Our target is a SnoaL-like domain-containing protein from Xylariales: MAAPQETSSSLAQKKLKTREFYQSYLDACNDQDWDRMQQFYALPHVLVDGEPRTPSQLIERAKSMVAGFADWRLEIWHFAVDGDLIYVHLKLGGTHTAAFHGVEPTGRRVDTTEFALYRLVDGKFVEIWPMLNMEAVMSQIQ

Our starting binder is a nanobody, numbered sequentially along its chain: EVQLVESGGGLVQAGGSLRLSCVASGITSNSVQMAWYRQPPGNERDWVATIILGRPFYADSVKGRFTVSRDNAKNTLYLQMNSLEPEDTATYYCWDGLHEIWGQGTLVTVSS

Folding the sequences together gives this model.
């Protein structure tokens, strides 16, 4: 005999609340509010692809993107939650307005996608699997 | 109220060993990072070791000599320090990432 299970309404509410939390993280990223963005990361390290990185290192990566694409923006395309894992498919892009990875500004628009997983524990990201395909970005600005 | 109390520091000859303990009093979550930092005399605090999701990670300067471990039932973080060098002389601090608090520190002096 199975134990009582959470209602579909309770699971949908958890997904909505988690999506709202993740959106607030994206809002910090999109506002380029580095201090607010940093508050989402576990201290002293987040595991990124299994390797420890400081929040400052994660933010420097974000700064690198916006240095080439000042309007760099991320949007949720598809979203799922299972336990403490967030599964997200992002739409992202920007306009190439400054030197980026050795390429002088072209004025071209980049539009691409990223799958990413996040482990959320006690209101902090403790582990991240970012999967941005940089070749897709670079091919659009050559 | 959550407090961190380090112990186990002292004077040791180069090549020797010490084991530091950090006991967390109060309620703390097993899922947040606890870490060791050290502050050499006249310098800033440097990260030494942490446990993330049950996996240990180390600063390059201590890899192979130091071992971090955690006993979640006792809310205690340990640092086993072997093959100590004079450059390891520092006050060692425990850090709790959830509450963003420091312990008071325990002094380790390594004599040549």
């Amino acid at each position: 005999m199975a134990a009582p299970q959470e209602t579909s309404s309770s699971l949908a509410q958890k997904k909505l609340k988690t999506r709202e939390f993740y959106q607030s993280y994206l809002d910090a990223c999109n506002d380029q509010d580095w201090d607010r963005m940093q508050q989402f990361y576990a201290l002293p390290h987040v595991l990124v692809d299994g390797e420890p990185r400081t929040p400052s290192q994660l933010i420097e990566r974000a700064k690198s993107m916006v240095a080439g694409f000042a309007d760099w923006r991320l949007e949720i395309w598809h979203f799922a939650v299972d336990g403490d894992l967030i599964y997200v498919h992002l739409k992202l892009g920007g306009t190439h307005t400054a030197a980026f990875h050795g390429v002088e500004p072209t004025g071209r628009r980049v539009d691409t996608t990223e799958f990413a997983l996040y482990r959320l524990v006690d209101g902090k990201f403790v582990e991240i699997w970012p999967m941005l395909n940089m070749e897709a970005v670079m091919s659009q600005i050559q | 109220e959550v407090q961190l109390v380090e112990s186990g520091g002292g004077l040791v000859q180069a090549g020797g060993s010490l084991r530091l303990s950090c006991v967390a009093s109060g309620i703390t979550s097993n899922s947040v990072q606890m870490a060791w930092y050290r502050q050499p005399p006249g310098n800033e605090r440097d990260w030494v070791a942490t446990i993330i999701l049950g996996r240990p990670f180390y600063a390059d300067s201590v890899k192979g000599r130091f071992t971090v471990s955690r006993d979640n039932a006792k809310n205690t973080l340990y640092l086993q320090m072997n093959s100590l060098e004079p450059e390891d002389t520092a006050t060692y601090y425990c850090w709790d990432g959830l509450h963003e608090i420091w312990g008071q520190g325990t002094l380790v002096t390594v004599s040549s």

The site combines loops and strands. One part runs from the target's Ala42 through Leu43, Pro44 and His45 to Leu47, Gly50 and Pro52. The other sets its Val121 and Val126 among the charged Arg119, Asp122, Lys124 and Glu127. The nanobody meets this surface with all three CDR loops and some framework. Every structure and outcome here is computed, with nothing measured at the bench.

We begin with Leu53→Asn in the binder's CDR2, where leucine lies against the target's Arg119, Val126 and Glu127. Should the binder carry this mutation, its predicted affinity falls sharply. The variant has no reliable placement on the target. Leucine probably suits the valine and the carbon stems of those charged residues better than a polar amide does.

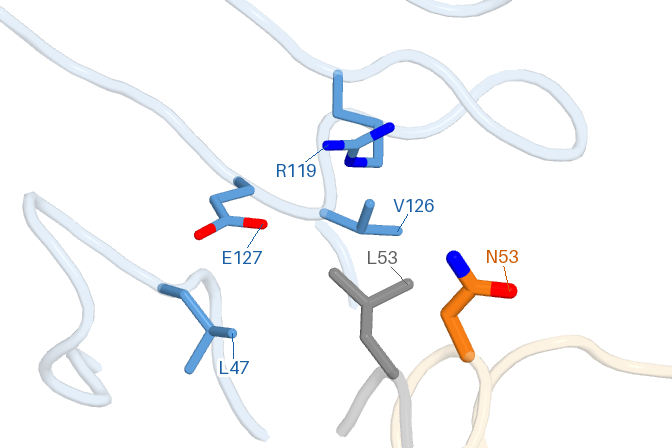
Leu53→Asn, with the old side chain in gray, the new one in orange, and the target's Leu47, Arg119, Val126 and Glu127 in blue. The close-ups each come from a single predicted structure, whose polar contacts are dashed; the text follows the consensus of the predictions, so the two can differ.

Next is Phe57→Glu, also in CDR2. The phenylalanine rests on the target's Leu47 and Pro52. Under this mutation, predicted binding is far worse than for the starting design. No convincing complex emerges, and a likely reason is the cost of pressing a charge against two nonpolar residues.

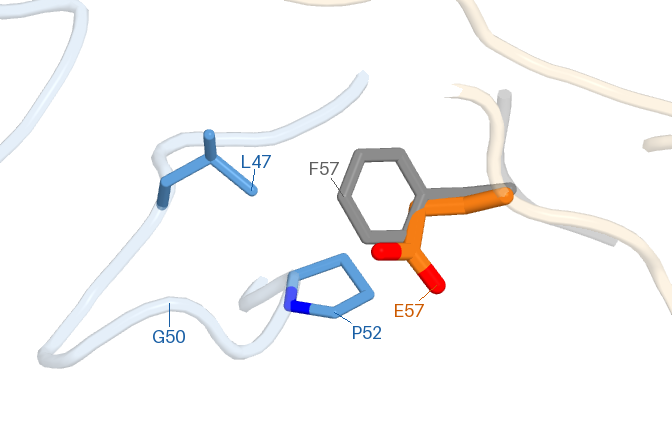
Phe57→Glu beside the target's Leu47, Gly50 and Pro52.

In CDR3, Glu100→Ser replaces a residue that only grazes the target's Leu43. Modelled engagement with the target is greatly reduced. The binder's position becomes uncertain, and that faint original contact does not explain so large a loss.

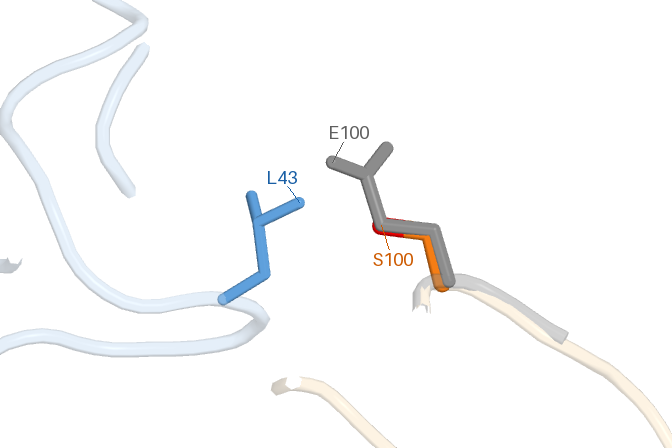
Glu100→Ser near the target's Leu43, with the variant laid onto the earlier pose.

Consider Leu98→Tyr, at a CDR3 position that touches the target's Asp122. Relative to the starting design, expected affinity is much lower. With no dependable pose to inspect, we can only suspect that a large, rigid ring fits poorly here.

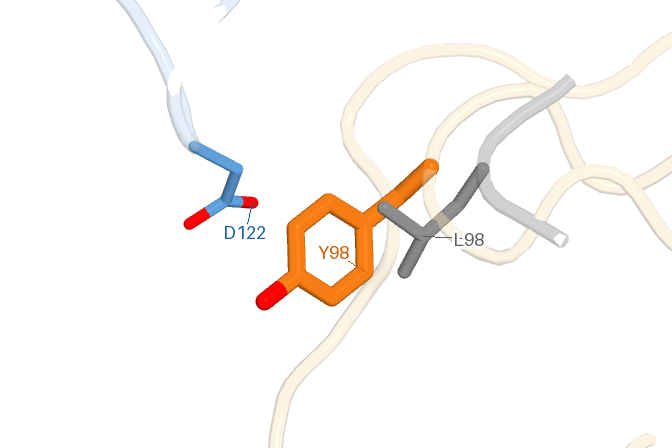
Leu98→Tyr beside the target's Asp122.

Round five is Val32→Trp in CDR1, where the valine has no consistent contact with the target. The computed verdict is that it destabilizes binding. The variant cannot be placed with confidence, perhaps because there is too little room for tryptophan. The starting sequence remains the best design so far.

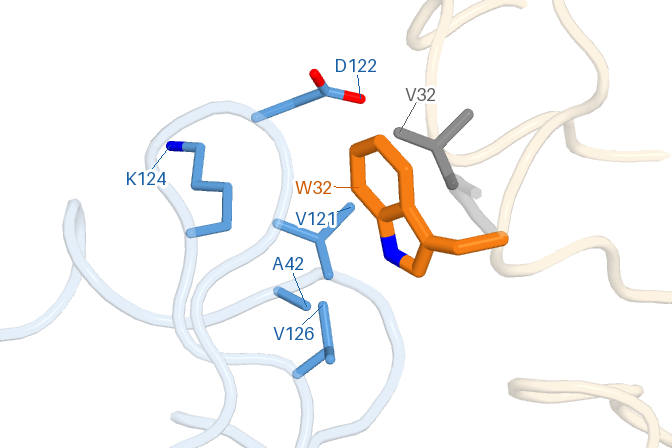
Val32→Trp with the target's Ala42, Val121, Asp122, Lys124 and Val126.

Now Leu98→Lys returns us to the leucine against the target's Asp122. With this mutation, the binder is predicted to hold the target much more tightly, and we carry it forward. Lysine still lies against Asp122, though without a salt bridge. Elsewhere, hydrogen bonds appear from the binder's Thr50 to the target's His45, and from the binder's Trp95 to the backbone of the target's Leu43. A flexible, positive side chain may suit the acidic neighbor, but the gain could also come from better seating of the whole interface.

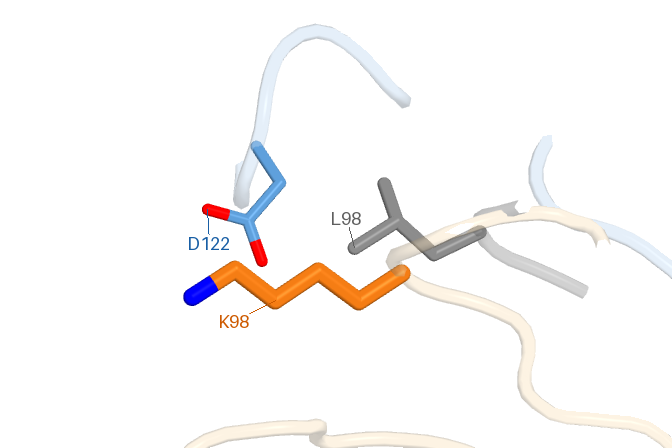
Leu98→Lys beside the target's Asp122.

In this new design, the binder's Glu100 forms a salt bridge with the target's Lys124, and the mutation is Glu100→Tyr. Should the binder carry it, its expected affinity drops steeply. The pose shifts, the tyrosine meets the target's Asn133, and the binder's Trp95 stops packing against the target's Leu43. Together with the serine result, this suggests that glutamate helps hold CDR3 in position.

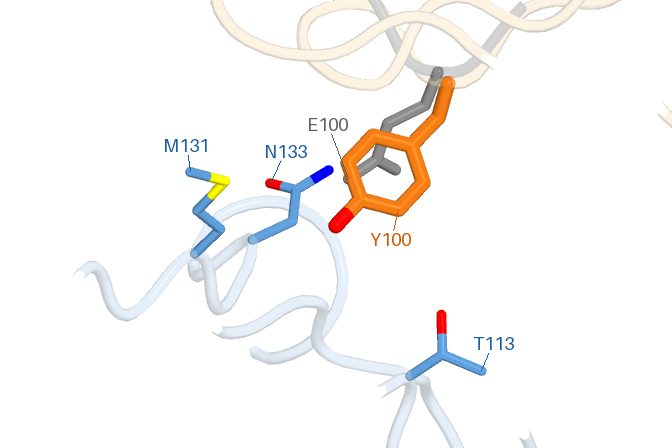
Glu100→Tyr with the target's Thr113, Met131 and Asn133, the old binder laid onto the new pose.

Round eight is Trp95→Phe in CDR3. The tryptophan touches the target's Leu43 and hydrogen bonds to its backbone. Under this mutation, modelled binding is better, so Phe95 joins Lys98 in the best design so far. Phenylalanine gives up the hydrogen bond but covers both Leu43 and Pro44 of the target. The binder's Gln33 now lies against the target's His45, and its Lys98 gains a salt bridge to the target's Asp122. Its Glu100 trades the bridge to the target's Lys124 for contact with Leu43. The smaller ring plausibly nestles more easily against this nonpolar stretch of loop.

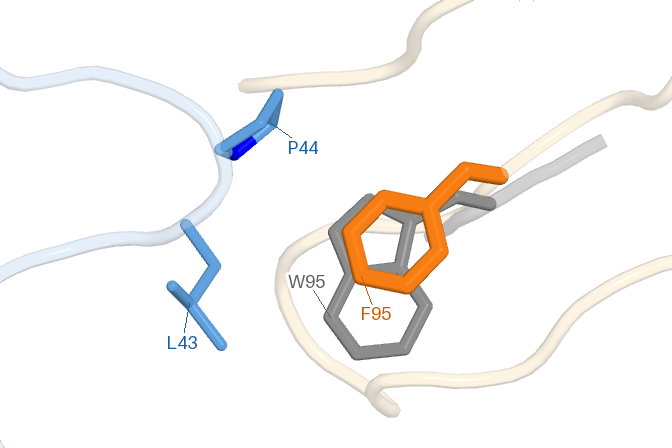
Trp95→Phe against the target's Leu43 and Pro44.

Arg55→Glu reverses a charge in CDR2, where the arginine currently makes a salt bridge with the target's Glu127. Predicted engagement is comparable to that of the best design so far, and arginine stays. The glutamate finds no lasting partner, while the binder's Glu100 regains its bridge to the target's Lys124. Either the lost bridge contributes little, or the regained one compensates.

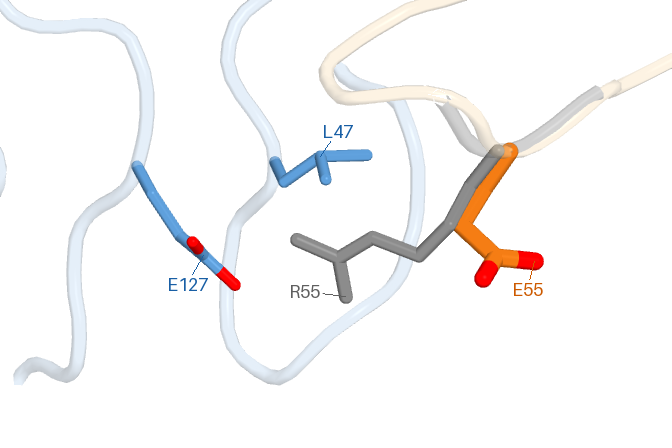
Arg55→Glu with the target's Leu47 and Glu127.

Consider Gln33→Ile in CDR1. The glutamine hydrogen bonds to the target's backbone at Leu43 and His45, and leans on its Pro44 and His45. Relative to the best design so far, computed affinity is lowered. Isoleucine touches the target's Val126 instead. Its side chain cannot form hydrogen bonds, and the new nonpolar contact apparently does not replace glutamine's hold on the loop.

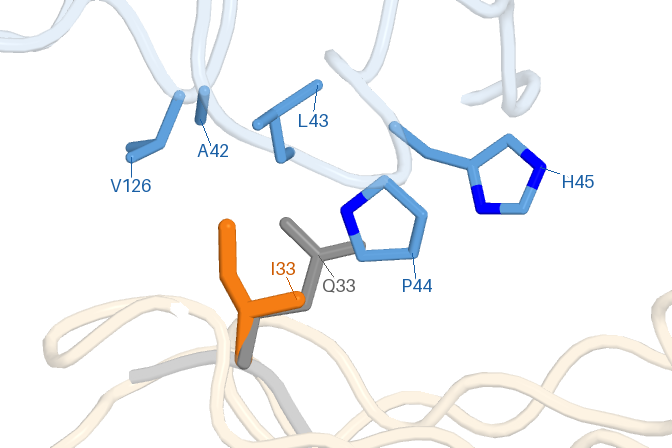
Gln33→Ile with the target's Ala42, Leu43, Pro44, His45 and Val126.

Round eleven brings Thr50→Arg, at the CDR2 threonine that hydrogen bonds to the target's His45. The prediction is a strong destabilization of binding. No trustworthy pose remains, possibly because a long, charged side chain crowds a spot that accommodates a small one.

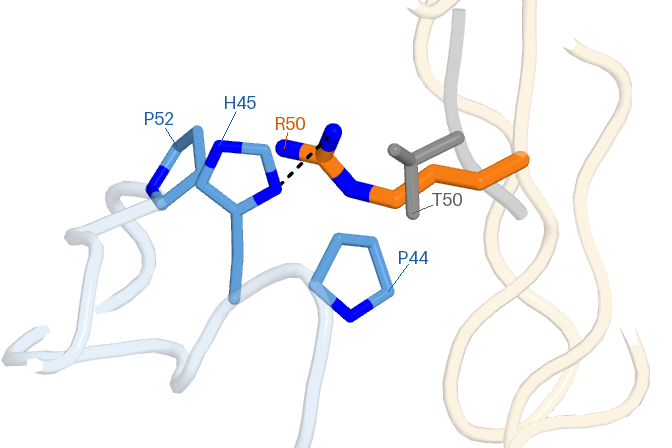
Thr50→Arg near the target's Pro44, His45 and Pro52.

Leu53→Tyr revisits the binder leucine that contacts the target's Arg119, Val126 and Glu127. With this mutation, the modelled binder holds on far less tightly. Tyrosine keeps Arg119 and Val126 but loses Glu127, a modest change for so large an effect. Since asparagine also fares badly, the position seems to need both leucine's size and its nonpolar character.

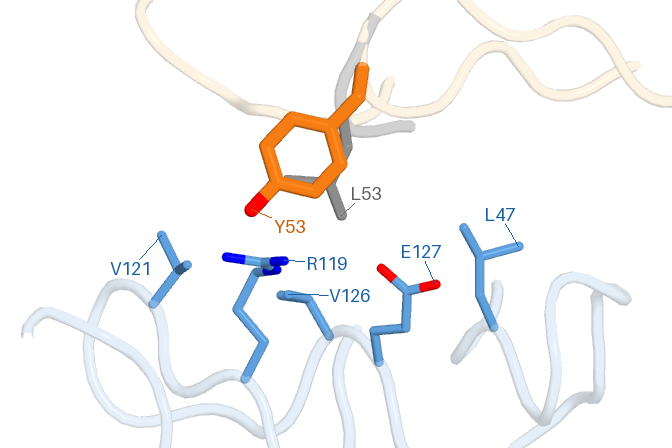
Leu53→Tyr with the target's Leu47, Arg119, Val121, Val126 and Glu127.

Next comes Lys98→Arg. The lysine lies against the target's Asp122 and forms a salt bridge with it. Should the binder carry arginine, its predicted affinity falls. Arginine makes both of the same interactions, so the contacts do not explain the difference. Its broad, flat tip may fit less comfortably, as we suspect for tyrosine's ring.

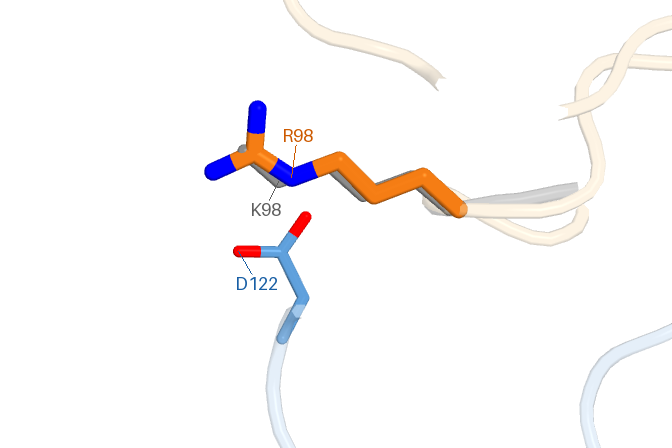
Lys98→Arg beside the target's Asp122.

One residue away, Gly97→Phe changes a CDR3 glycine that just brushes the target's Leu43. Under this mutation, computed binding is far worse, and the arrangement of the complex becomes uncertain. The loop may need glycine's backbone freedom, or there may be no space for a ring.

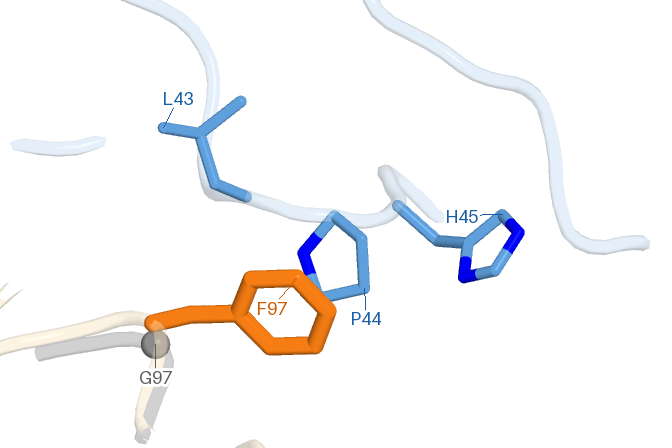
Gly97→Phe near the target's Leu43, Pro44 and His45, with the variant laid onto the earlier pose.

Round fifteen is Lys98→Ile, again replacing the lysine paired with the target's Asp122. Predicted engagement is improved, and the best design so far now carries Ile98 with Phe95. Isoleucine rests against the target's Lys124. The binder's Trp47 and Thr50 gain contact with the target's Pro44, and its Gly97 makes a backbone-to-backbone hydrogen bond with the target's Leu43. The binder's Gln33 keeps only its bond to the backbone of the target's His45. So a positive charge is dispensable here. Across the residues tried at this position, what seems to matter is how each shape lets the binder settle.

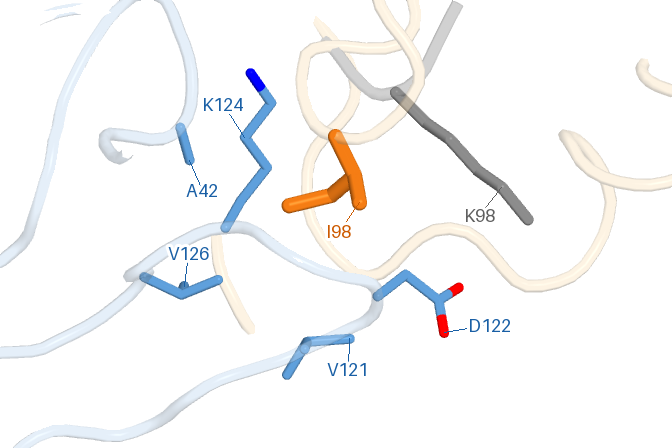
Lys98→Ile with the target's Ala42, Val121, Asp122, Lys124 and Val126.

Consider Gln33→Trp, at the glutamine bonded to the backbone of the target's His45. Relative to the best design so far, expected affinity is greatly lowered. Tryptophan keeps that bond and adds contacts with the target's Ala42 and Val126. However, the binder's Val32 loses its contacts with the target's Val121 and Val126, and its Trp47 leaves the target's Pro44. The bulky ring probably displaces its neighbors. Taken with isoleucine, this argues for a slim, polar side chain.

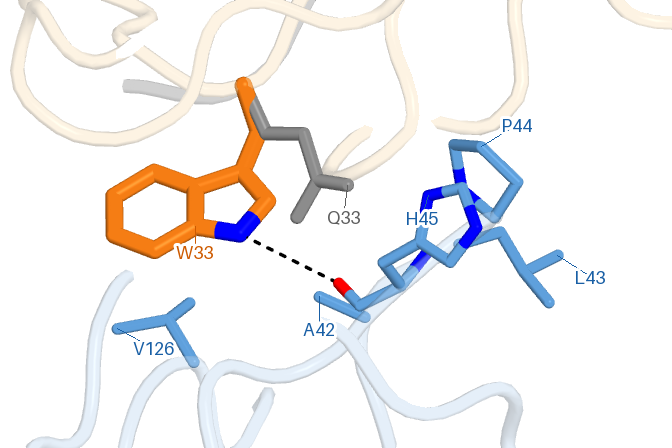
Gln33→Trp with the target's Ala42, Leu43, Pro44, His45 and Val126.

Phe57→Val takes us back to the CDR2 ring lying on the target's Leu47 and Pro52. The computed verdict is about neutral for binding, and phenylalanine stays. Valine keeps only Pro52. The binder's Gln33 and Thr50 regain hydrogen bonds to the target's Leu43 backbone and His45, respectively. Meanwhile the binder's Val32 and Leu53 leave the target's Val126, and Leu53 also leaves the target's Arg119. These changes may offset each other. Set beside the glutamate result, this suggests that being nonpolar matters more here than being aromatic.

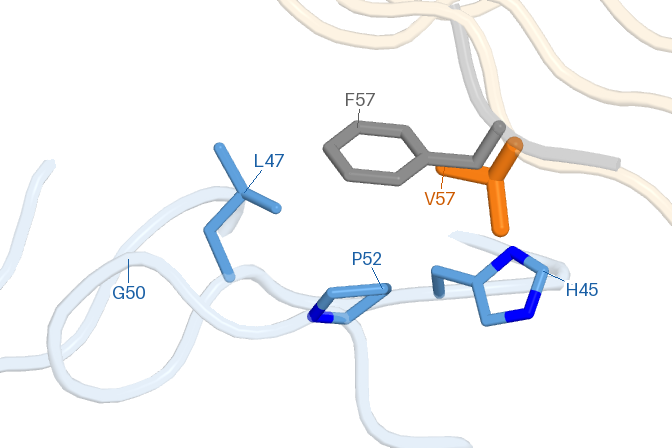
Phe57→Val with the target's His45, Leu47, Gly50 and Pro52.

The best design overall carries Trp95→Phe and Leu98→Ile. Its interface is modelled with confidence, and it is predicted to bind far better than the starting nanobody.

Here is its sequence: EVQLVESGGGLVQAGGSLRLSCVASGITSNSVQMAWYRQPPGNERDWVATIILGRPFYADSVKGRFTVSRDNAKNTLYLQMNSLEPEDTATYYCFDGIHEIWGQGTLVTVSS

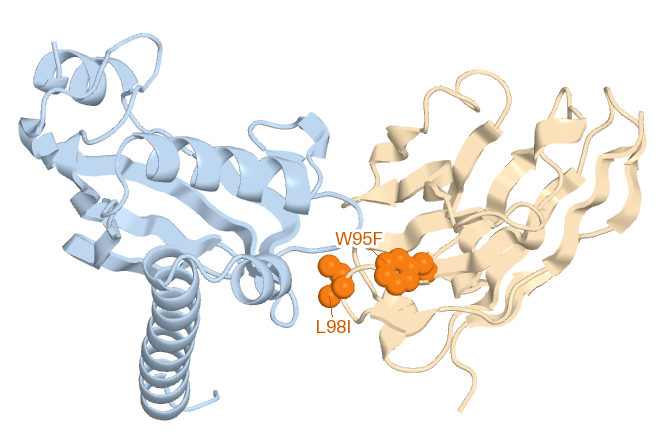
The whole final complex, with the target in pale blue, the binder in pale orange, and the side chains changed by Trp95→Phe and Leu98→Ile as orange spheres.

So what does this target want from a binder? The predictions favor a close fit around its loop from Leu43 to His45. On the binder, that means phenylalanine over tryptophan at 95, glycine at 97, a small residue such as threonine at 50, and glutamine at 33 to reach the target's backbone. The framework's Tyr37 and Trp47 add aromatic contact with the target's Pro44.

Around that loop, the predictions favor binder Leu53 against the target's Arg119, Val126 and Glu127, and a nonpolar residue at binder position 57 against the target's Pro52. They favor keeping the binder's Val32, which meets the target's Val121 and Val126, and its Glu100, which pairs with the target's Lys124. At binder position 98, isoleucine does best of those tried, with lysine also favorable, while position 55 tolerates either charge.

The predictions discourage bulky replacements at binder positions 32, 33, 50 and 97, and tyrosine at 53, 98 or 100. They also discourage asparagine at 53 and glutamate at 57, where this target appears to prefer a nonpolar partner.